# Designing a nanobody against CcmA

The target is the cell shape determination protein CcmA from Chloroflexota, possibly a single domain of it.

Target sequence: MFQLFRRKQLALEHIETVIGPNTSFEGHLKCDGNIRIDGVCHAGTIETLGNVVVAHDGRVMANIIAENVSVAGEVHGAIFARGRLEILSTGRVLGDVQVSNFYKDDGAILSGNLVMKGQQEALLQLETAQGILPSHENT

Starting nanobody, numbered sequentially along the chain: EVQLVESGGGQVETGGSLRLSCQASGSLPSDTWMAWFRQRPGKEREFVATIDWDDGTTTYGSSVKGRFTISRDNAKSTVYLQMNSLKPEDTAVYYCYAYDSKTMSWGQGTQVTVSS

Backbone model:
Amino acid sequence: MFQLFRRKQLALEHIETVIGPNTSFEGHLKCDGNIRIDGVCHAGTIETLGNVVVAHDGRVMANIIAENVSVAGEVHGAIFARGRLEILSTGRVLGDVQVSNFYKDDGAILSGNLVMKGQQEALLQLETAQGILPSHENT
Amino acid sequence: EVQLVESGGGQVETGGSLRLSCQASGSLPSDTWMAWFRQRPGKEREFVATIDWDDGTTTYGSSVKGRFTISRDNAKSTVYLQMNSLKPEDTAVYYCYAYDSKTMSWGQGTQVTVSS
């Protein structure tokens, strides 16, 4: 409980790649490790077997494919997380999301379809049109 | 690492249909997500459809929903994309993608061309 609750955003212990706050990256990024995005990524896909953190000032106009994803900044693109997506109170996700577990703080925005393992897309479209989704914490 | 081979691409008239296939080189783990992406001329790769290998849960991009159907045959390690009511804007290279806890794999792509 308190490990996730005490962290406003997922903390990455071993970071393979950091896109710094004064950096604009364009392209396809592939690695096996954790990625933190404090700057701008656009055009392409960010894919990893590890976790992705889009920090408060991070802006991503690309697809994200990862194990777990945490968003405090902006994502304009699809998010595919094998595990969990969390969208913090400042987070904005505009695009489709497919995950096993989903968490969204008050104030966070998801504009797009959300599909969780075992659910049909049509039901989630009705909920995302309302701007707030029920929490589906794993446990 | 799994190898993915797409087939079934080609040229078709507007309003026509095509069925794409993607065969994996071996058995896929149950935690695999299979997907189709496409890259239209001058555009970045975009999401088309996904299917969960274990329970068959599907997701579609808004531009193809209602026209395209993703399906799977677990015994053949194969995923399909049935494309109906094709439009010129569906012209793209279609890529198969597989993601699990250990691997990320793209196929080489198959060209689909929809003529006016």

All structures and effects on binding here are a model's predictions, and none has been measured.

## 1. Asp52Glu

Asp52Glu is flagged as probably far looser than the running best, which for now is the starting design. The binder's Asp52 sits in CDR2 and rests against the target's Lys117. With glutamate there, the model cannot place the binder with confidence.

The negative charge survives the change, but it sits one methylene farther from the backbone. This suggests that the spot is sensitive to reach or shape, and that complementing a nearby lysine is not enough. The change is dropped.

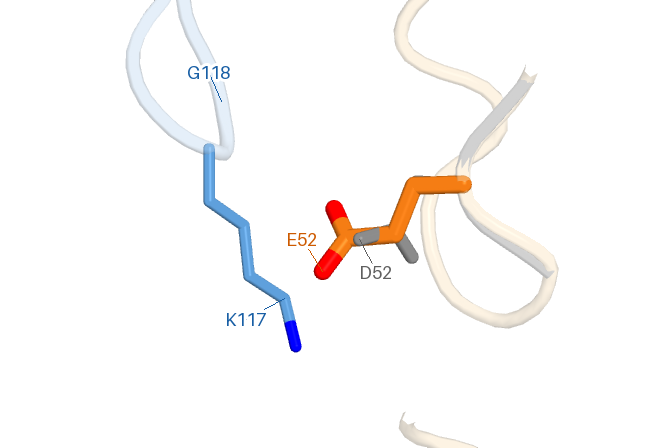
Asp52Glu laid onto the earlier design's pose near target Lys117 and Gly118, with the old side chain gray, the new one orange and target residues blue. The close-ups each come from a single predicted structure, whose polar contacts are dashed; a bond that most other predictions lack is treated as absent in the text.

## 2. Lys102Arg

The Lys102Arg variant should bind the target about as well as the running best. Either side chain at this CDR3 position only grazes the target's Leu49, so exchanging one long cation for another plausibly matters little.

Elsewhere, the binder's Phe37 gains contact with target Asn63, while its Thr50 stops packing against target Gln98 and its Asp54 loses a salt bridge to target Lys117. These shifts bring no net predicted gain, and Lys102 stays.

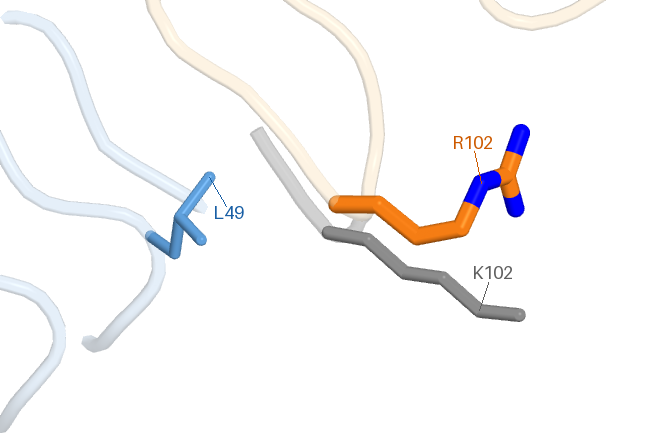
Lys102Arg beside target Leu49.

## 3. Thr59Lys

Benchmarked against the running best, Thr59Lys ranks far lower for predicted binding. The binder's Thr59, in CDR2, hydrogen-bonds to target Gln98 and lies against Val115, both on strands. The lysine variant has no reliable docked arrangement.

A short hydroxyl side chain can make a polar contact while staying close to a sheet. Lysine removes the hydroxyl and adds a long, charged chain, which probably suits that close approach poorly. The change is not kept.

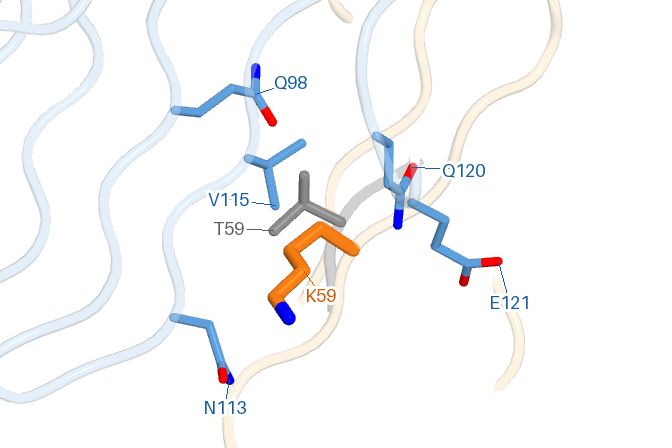
Thr59Lys with target Gln98, Asn113, Val115, Gln120 and Glu121.

## 4. Asp31Asn

Asp31Asn comes out as probably much looser than the running best. In CDR1, the binder's Asp31 forms a salt bridge with Arg82 on a target loop. After the change, the model no longer settles on a complex.

Asparagine is nearly the same size as aspartate and can still form hydrogen bonds, but it is neutral. That makes this a fairly clean comparison, and it points to the charge as what matters. Asp31 stays.

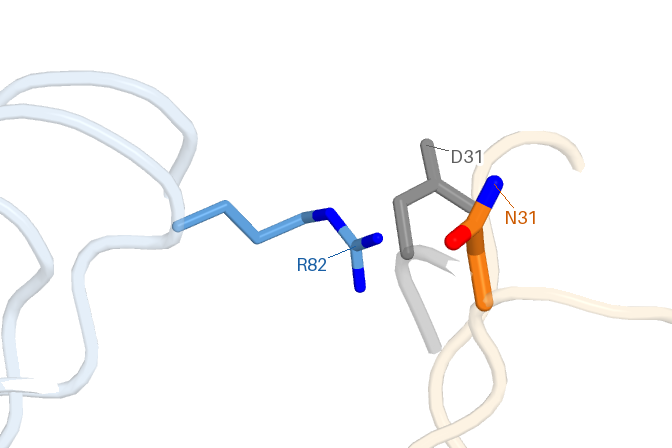
Asp31Asn next to target Arg82.

## 5. Asp31Leu

The Asp31Leu variant should bind far less tightly than the running best. It too gives up the salt bridge to target Arg82, and its placement is uncertain.

Leucine could in principle lie along the aliphatic part of an arginine, but nothing here suggests that this compensates. With both a polar and a nonpolar neutral replacement faring badly, the likeliest reading is that binder position 31 needs its negative charge. The starting design remains the running best.

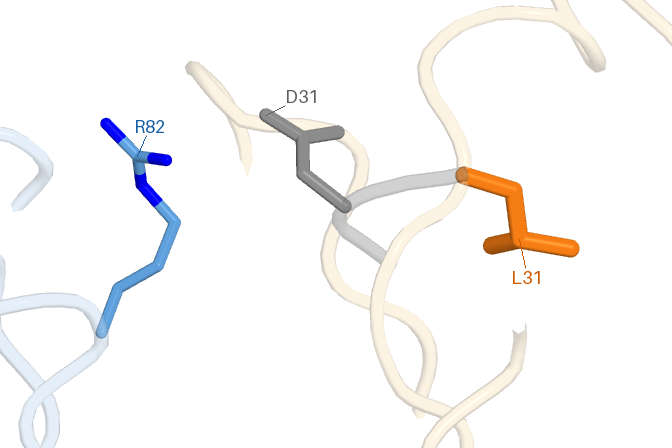
Asp31Leu superposed on the earlier design's pose, facing target Arg82.

## 6. Tyr97Lys

Set against the running best, Tyr97Lys ranks much lower for predicted binding. The binder's Tyr97, in CDR3, hydrogen-bonds to target Glu47 and packs against Ile65. No trustworthy complex emerges with lysine.

Lysine might seem a natural partner for glutamate. Tyrosine, however, does two jobs, covering a hydrophobic strand residue with its ring while holding a hydroxyl toward the acid. A flexible cation probably cannot replace that combination, and the change is discarded.

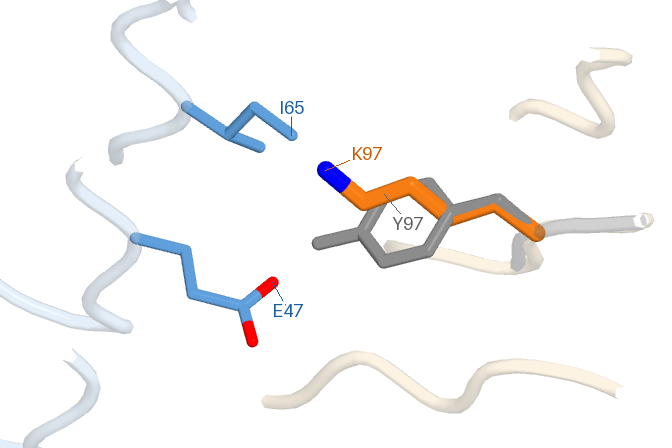
Tyr97Lys laid onto the earlier design's pose, with target Glu47 and Ile65.

## 7. Tyr99Phe

Tyr99Phe is marked as probably far looser than the running best. The binder's Tyr99, also in CDR3, nestles among target Thr48, Leu49, Ile65, Ala66 and Arg82, and hydrogen-bonds to the backbone of Thr48, Ala66 and Glu67. The phenylalanine variant cannot be docked with confidence.

Only the hydroxyl is removed. It probably anchors the ring by satisfying target backbone groups that would otherwise be buried without a partner. Tyr99 is retained.

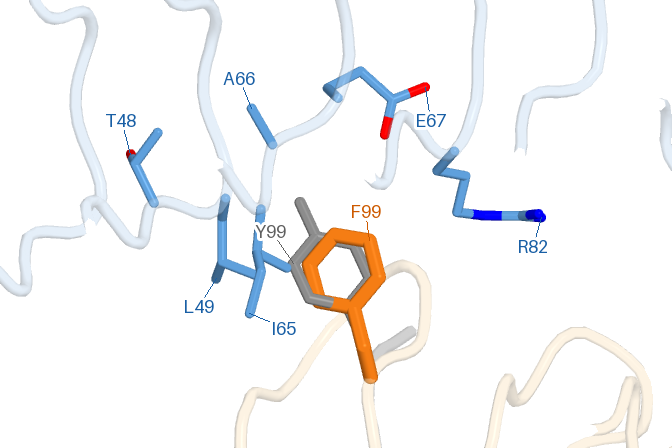
Tyr99Phe among target Thr48, Leu49, Ile65, Ala66, Glu67 and Arg82.

## 8. Asp100Glu

The Asp100Glu variant is expected to bind much less tightly than the running best. The binder's Asp100 makes only marginal contact with target Leu49 and Arg82, yet lengthening it leaves the model without a convincing complex.

The contacts do not explain this. One possibility is that aspartate helps shape CDR3 and so positions its neighbor Tyr99. The change is dropped.

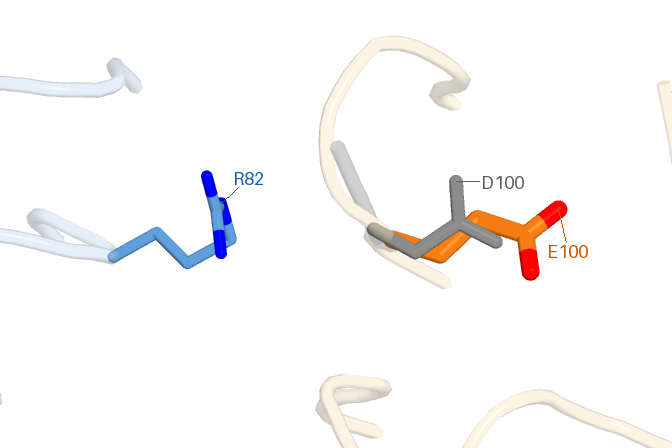
Asp100Glu placed on the earlier design's pose near target Arg82.

## 9. Thr57Ser, Thr58Ala and Thr59Asp

Compared with the running best, the variant with Thr57Ser, Thr58Ala and Thr59Asp ranks far lower for predicted binding. In this stretch of CDR2, Thr57 hydrogen-bonds to the backbone of target Gly118, Thr58 brushes Val115, and Thr59 engages Gln98 and Val115. The variant's position on the target is unresolved.

Removing three β-branched residues may loosen the binder's strand, and aspartate brings a charge beside a hydrophobic valine. No single change can be blamed, and none is kept.

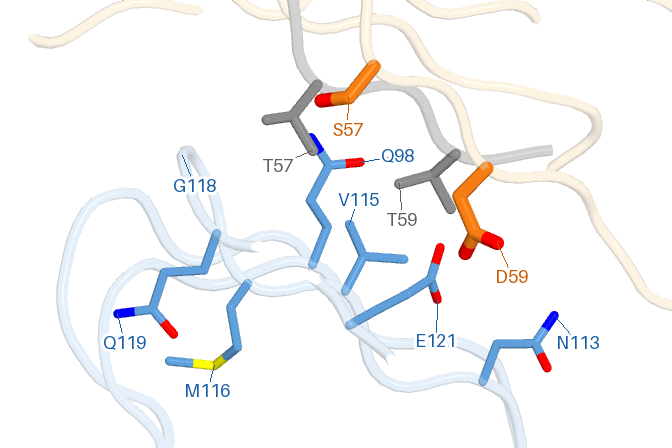
Thr59Asp and Thr57Ser with target Gln98, Asn113, Val115, Met116, Gly118, Gln119 and Glu121.

## 10. Thr59Ser

Thr59Ser is flagged as probably tighter than the running best. Serine keeps both the hydrogen bond to target Gln98 and the contact with Val115.

Since the partners are unchanged, they do not account for the gain, although losing a methyl group may let the hydroxyl settle more easily. Alongside the lysine result, this suggests that binder position 59 favors a small, neutral hydroxyl side chain. The variant becomes the running best.

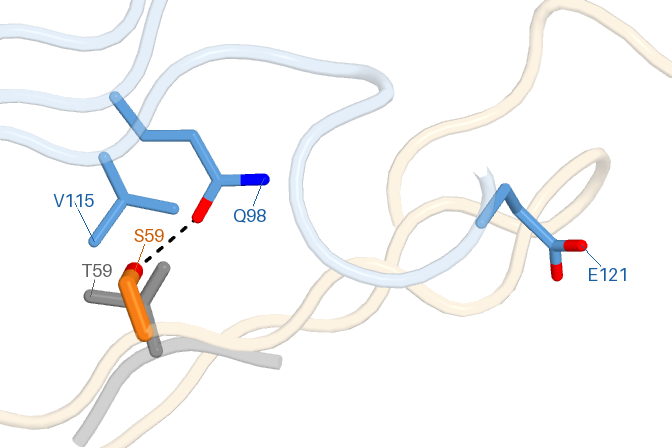
Thr59Ser beside target Gln98, Val115 and Glu121.

## 11. Thr103Ser

The Thr103Ser variant should bind about as well as the running best. Threonine and serine at this CDR3 position both make only glancing contact with target Leu49, so the methyl group appears to contribute little. The change is not adopted, and the design with Ser59 and Thr103 goes forward.

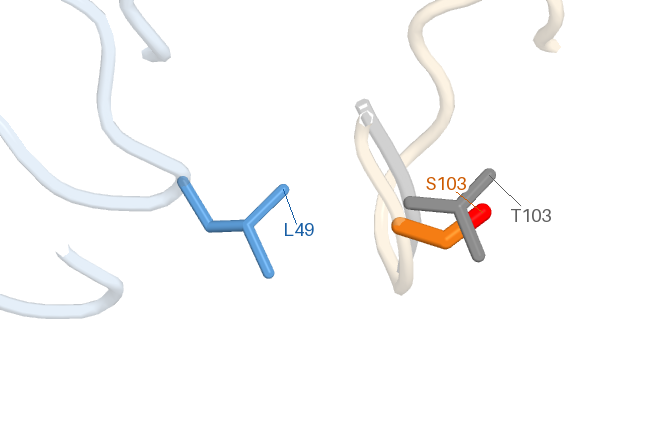
Thr103Ser near target Leu49.

## 12. Thr50Gly, Asp52Leu and Ser59Thr

Benchmarked against the running best, the variant with Thr50Gly, Asp52Leu and Ser59Thr ranks far higher for predicted binding. All three changes lie in CDR2. Thr50 packs against target Phe80 and Gln98 and hydrogen-bonds to the latter, whereas Gly50 makes no consistent contact. Asp52, which in the running best forms a salt bridge with target Lys117, gives way to a leucine that spans Phe80, Gln98 and Lys117. The restored Thr59 keeps the hydrogen bond to Gln98 and packs against both it and Val115.

The surrounding contacts shift too. The binder's Phe37 and Phe47 leave target Phe80, and its Trp33 leaves Arg82. New packing appears between binder Phe37 and target Asn63, binder Tyr97 and target Glu47, and binder Tyr99 and target Phe80.

Glycine may open room for leucine to cover the aromatic ring and the nonpolar stems of glutamine and lysine, while the binder's Asp54 still supplies a countercharge for Lys117. That is an inference, because neither change is tried alone and the return to Thr59 may also contribute. All three are carried forward as the running best.

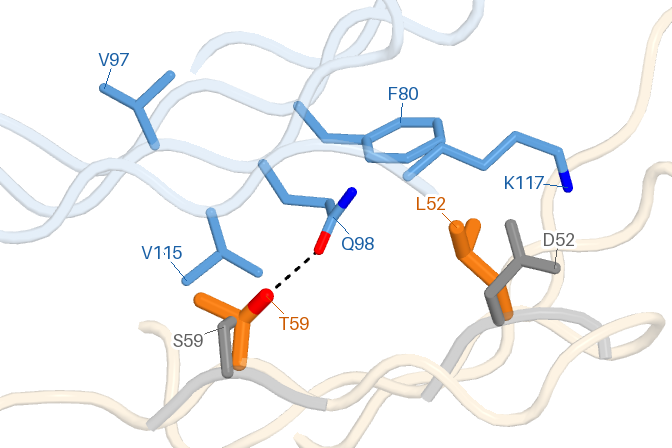
Ser59Thr and Asp52Leu with target Phe80, Val97, Gln98, Val115 and Lys117.

## 13. Asp54Gln, Tyr97Leu and Asp100Val

The combination of Asp54Gln, Tyr97Leu and Asp100Val comes out as probably far looser than the running best. Beforehand, the binder's Asp54 pairs with target Lys117, Tyr97 hydrogen-bonds to Glu47 and packs against it and Ile65, and Asp100 skims Leu49 and Arg82. Afterward, the model finds no dependable binding mode.

Glutamine cannot form the salt bridge, leucine lacks both ring and hydroxyl, and valine alters a position already shown to be sensitive. Any of these could be responsible, and all are discarded.

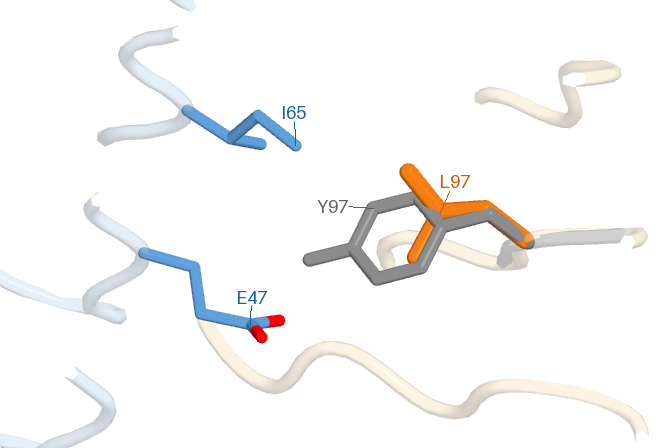
Tyr97Leu overlaid on the earlier design's pose, with target Glu47 and Ile65.

## 14. Thr103Ser

The Thr103Ser variant should bind more tightly than the running best, which now carries Gly50, Leu52 and Thr59. As in trial 11, either side chain only grazes target Leu49, so direct contacts do not explain the result.

The same change made no clear difference earlier. Its effect may depend on the adjusted interface, or partly reflect variation between predictions. Ser103 joins the running best.

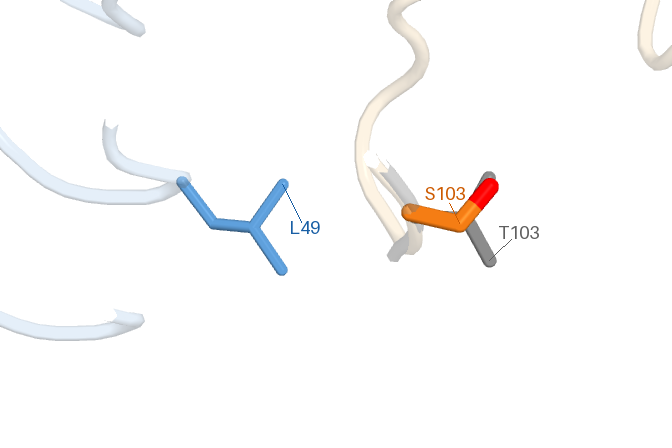
Thr103Ser alongside target Leu49.

## 15. Ser101Arg

Against the running best, Ser101Arg ranks lower for predicted binding. The binder's Ser101, in CDR3, sits at the fringe of target Leu49 and Arg82. Arginine reaches far enough to pack against Arg82, but brings its own positive charge close to it.

Repulsion probably outweighs the added contact, and may also disturb Arg82's pairing with the binder's Asp31. Ser101 stays.

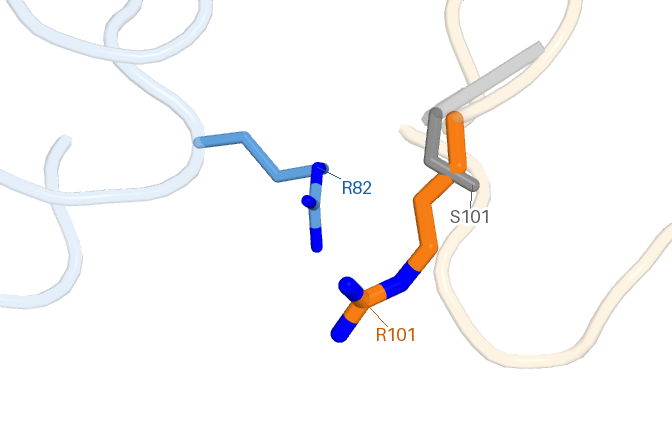
Ser101Arg next to target Arg82.

## The best design and what the target favors

The best design is the one from trial 14. It differs from the start by Thr50Gly, Asp52Leu and Thr103Ser, ranks far higher for predicted binding, and has a confidently modelled interface.

Final sequence: EVQLVESGGGQVETGGSLRLSCQASGSLPSDTWMAWFRQRPGKEREFVAGILWDDGTTTYGSSVKGRFTISRDNAKSTVYLQMNSLKPEDTAVYYCYAYDSKSMSWGQGTQVTVSS

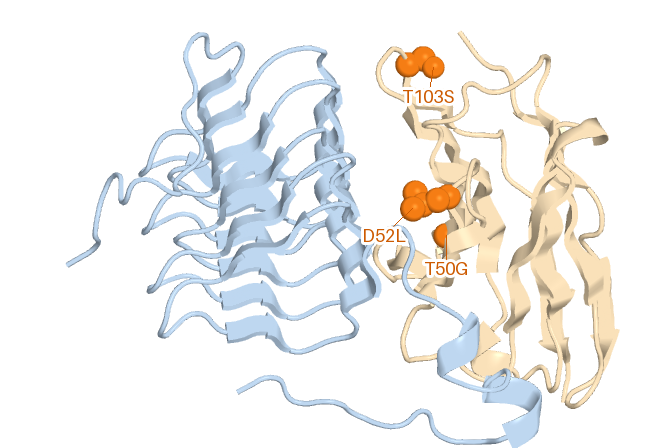
The whole final complex, with the target pale blue, the binder pale orange and side chains that differ from the start as orange spheres.

The predictions favor aromatic side chains with precisely placed polar groups in CDR3. The binder's Tyr99 needs its hydroxyl, which in the final model meets the backbone of target Thr48 and Glu67, while Tyr97 links Glu47 and Ile65. Around them, binder Met104 covers target Lys30, Glu47, Thr48 and Leu49, and Trp106 hydrogen-bonds to Glu47. The binder's Trp33 rests on target Ile65 and Phe80, and its framework Phe37 on Asn63 and Ile65. These supporting residues are never varied.

The target's basic loop residues favor acidic partners: binder Asp31 for Arg82, and Asp54 and Asp55 for Lys117, with the direct evidence strongest for Asp31. Across target Phe80 and Gln98, the preferred arrangement is a hydrophobic Leu52 together with Gly50. Binder position 59 suits serine or threonine facing Gln98 and Val115.

The predictions argue against neutralizing the binder's Asp31, placing lysine at 59 or 97, or bringing a positive charge near target Arg82. Conservative changes also deserve caution, since glutamate at binder position 52 or 100 and phenylalanine at 99 each cost the design its confidently modelled complex.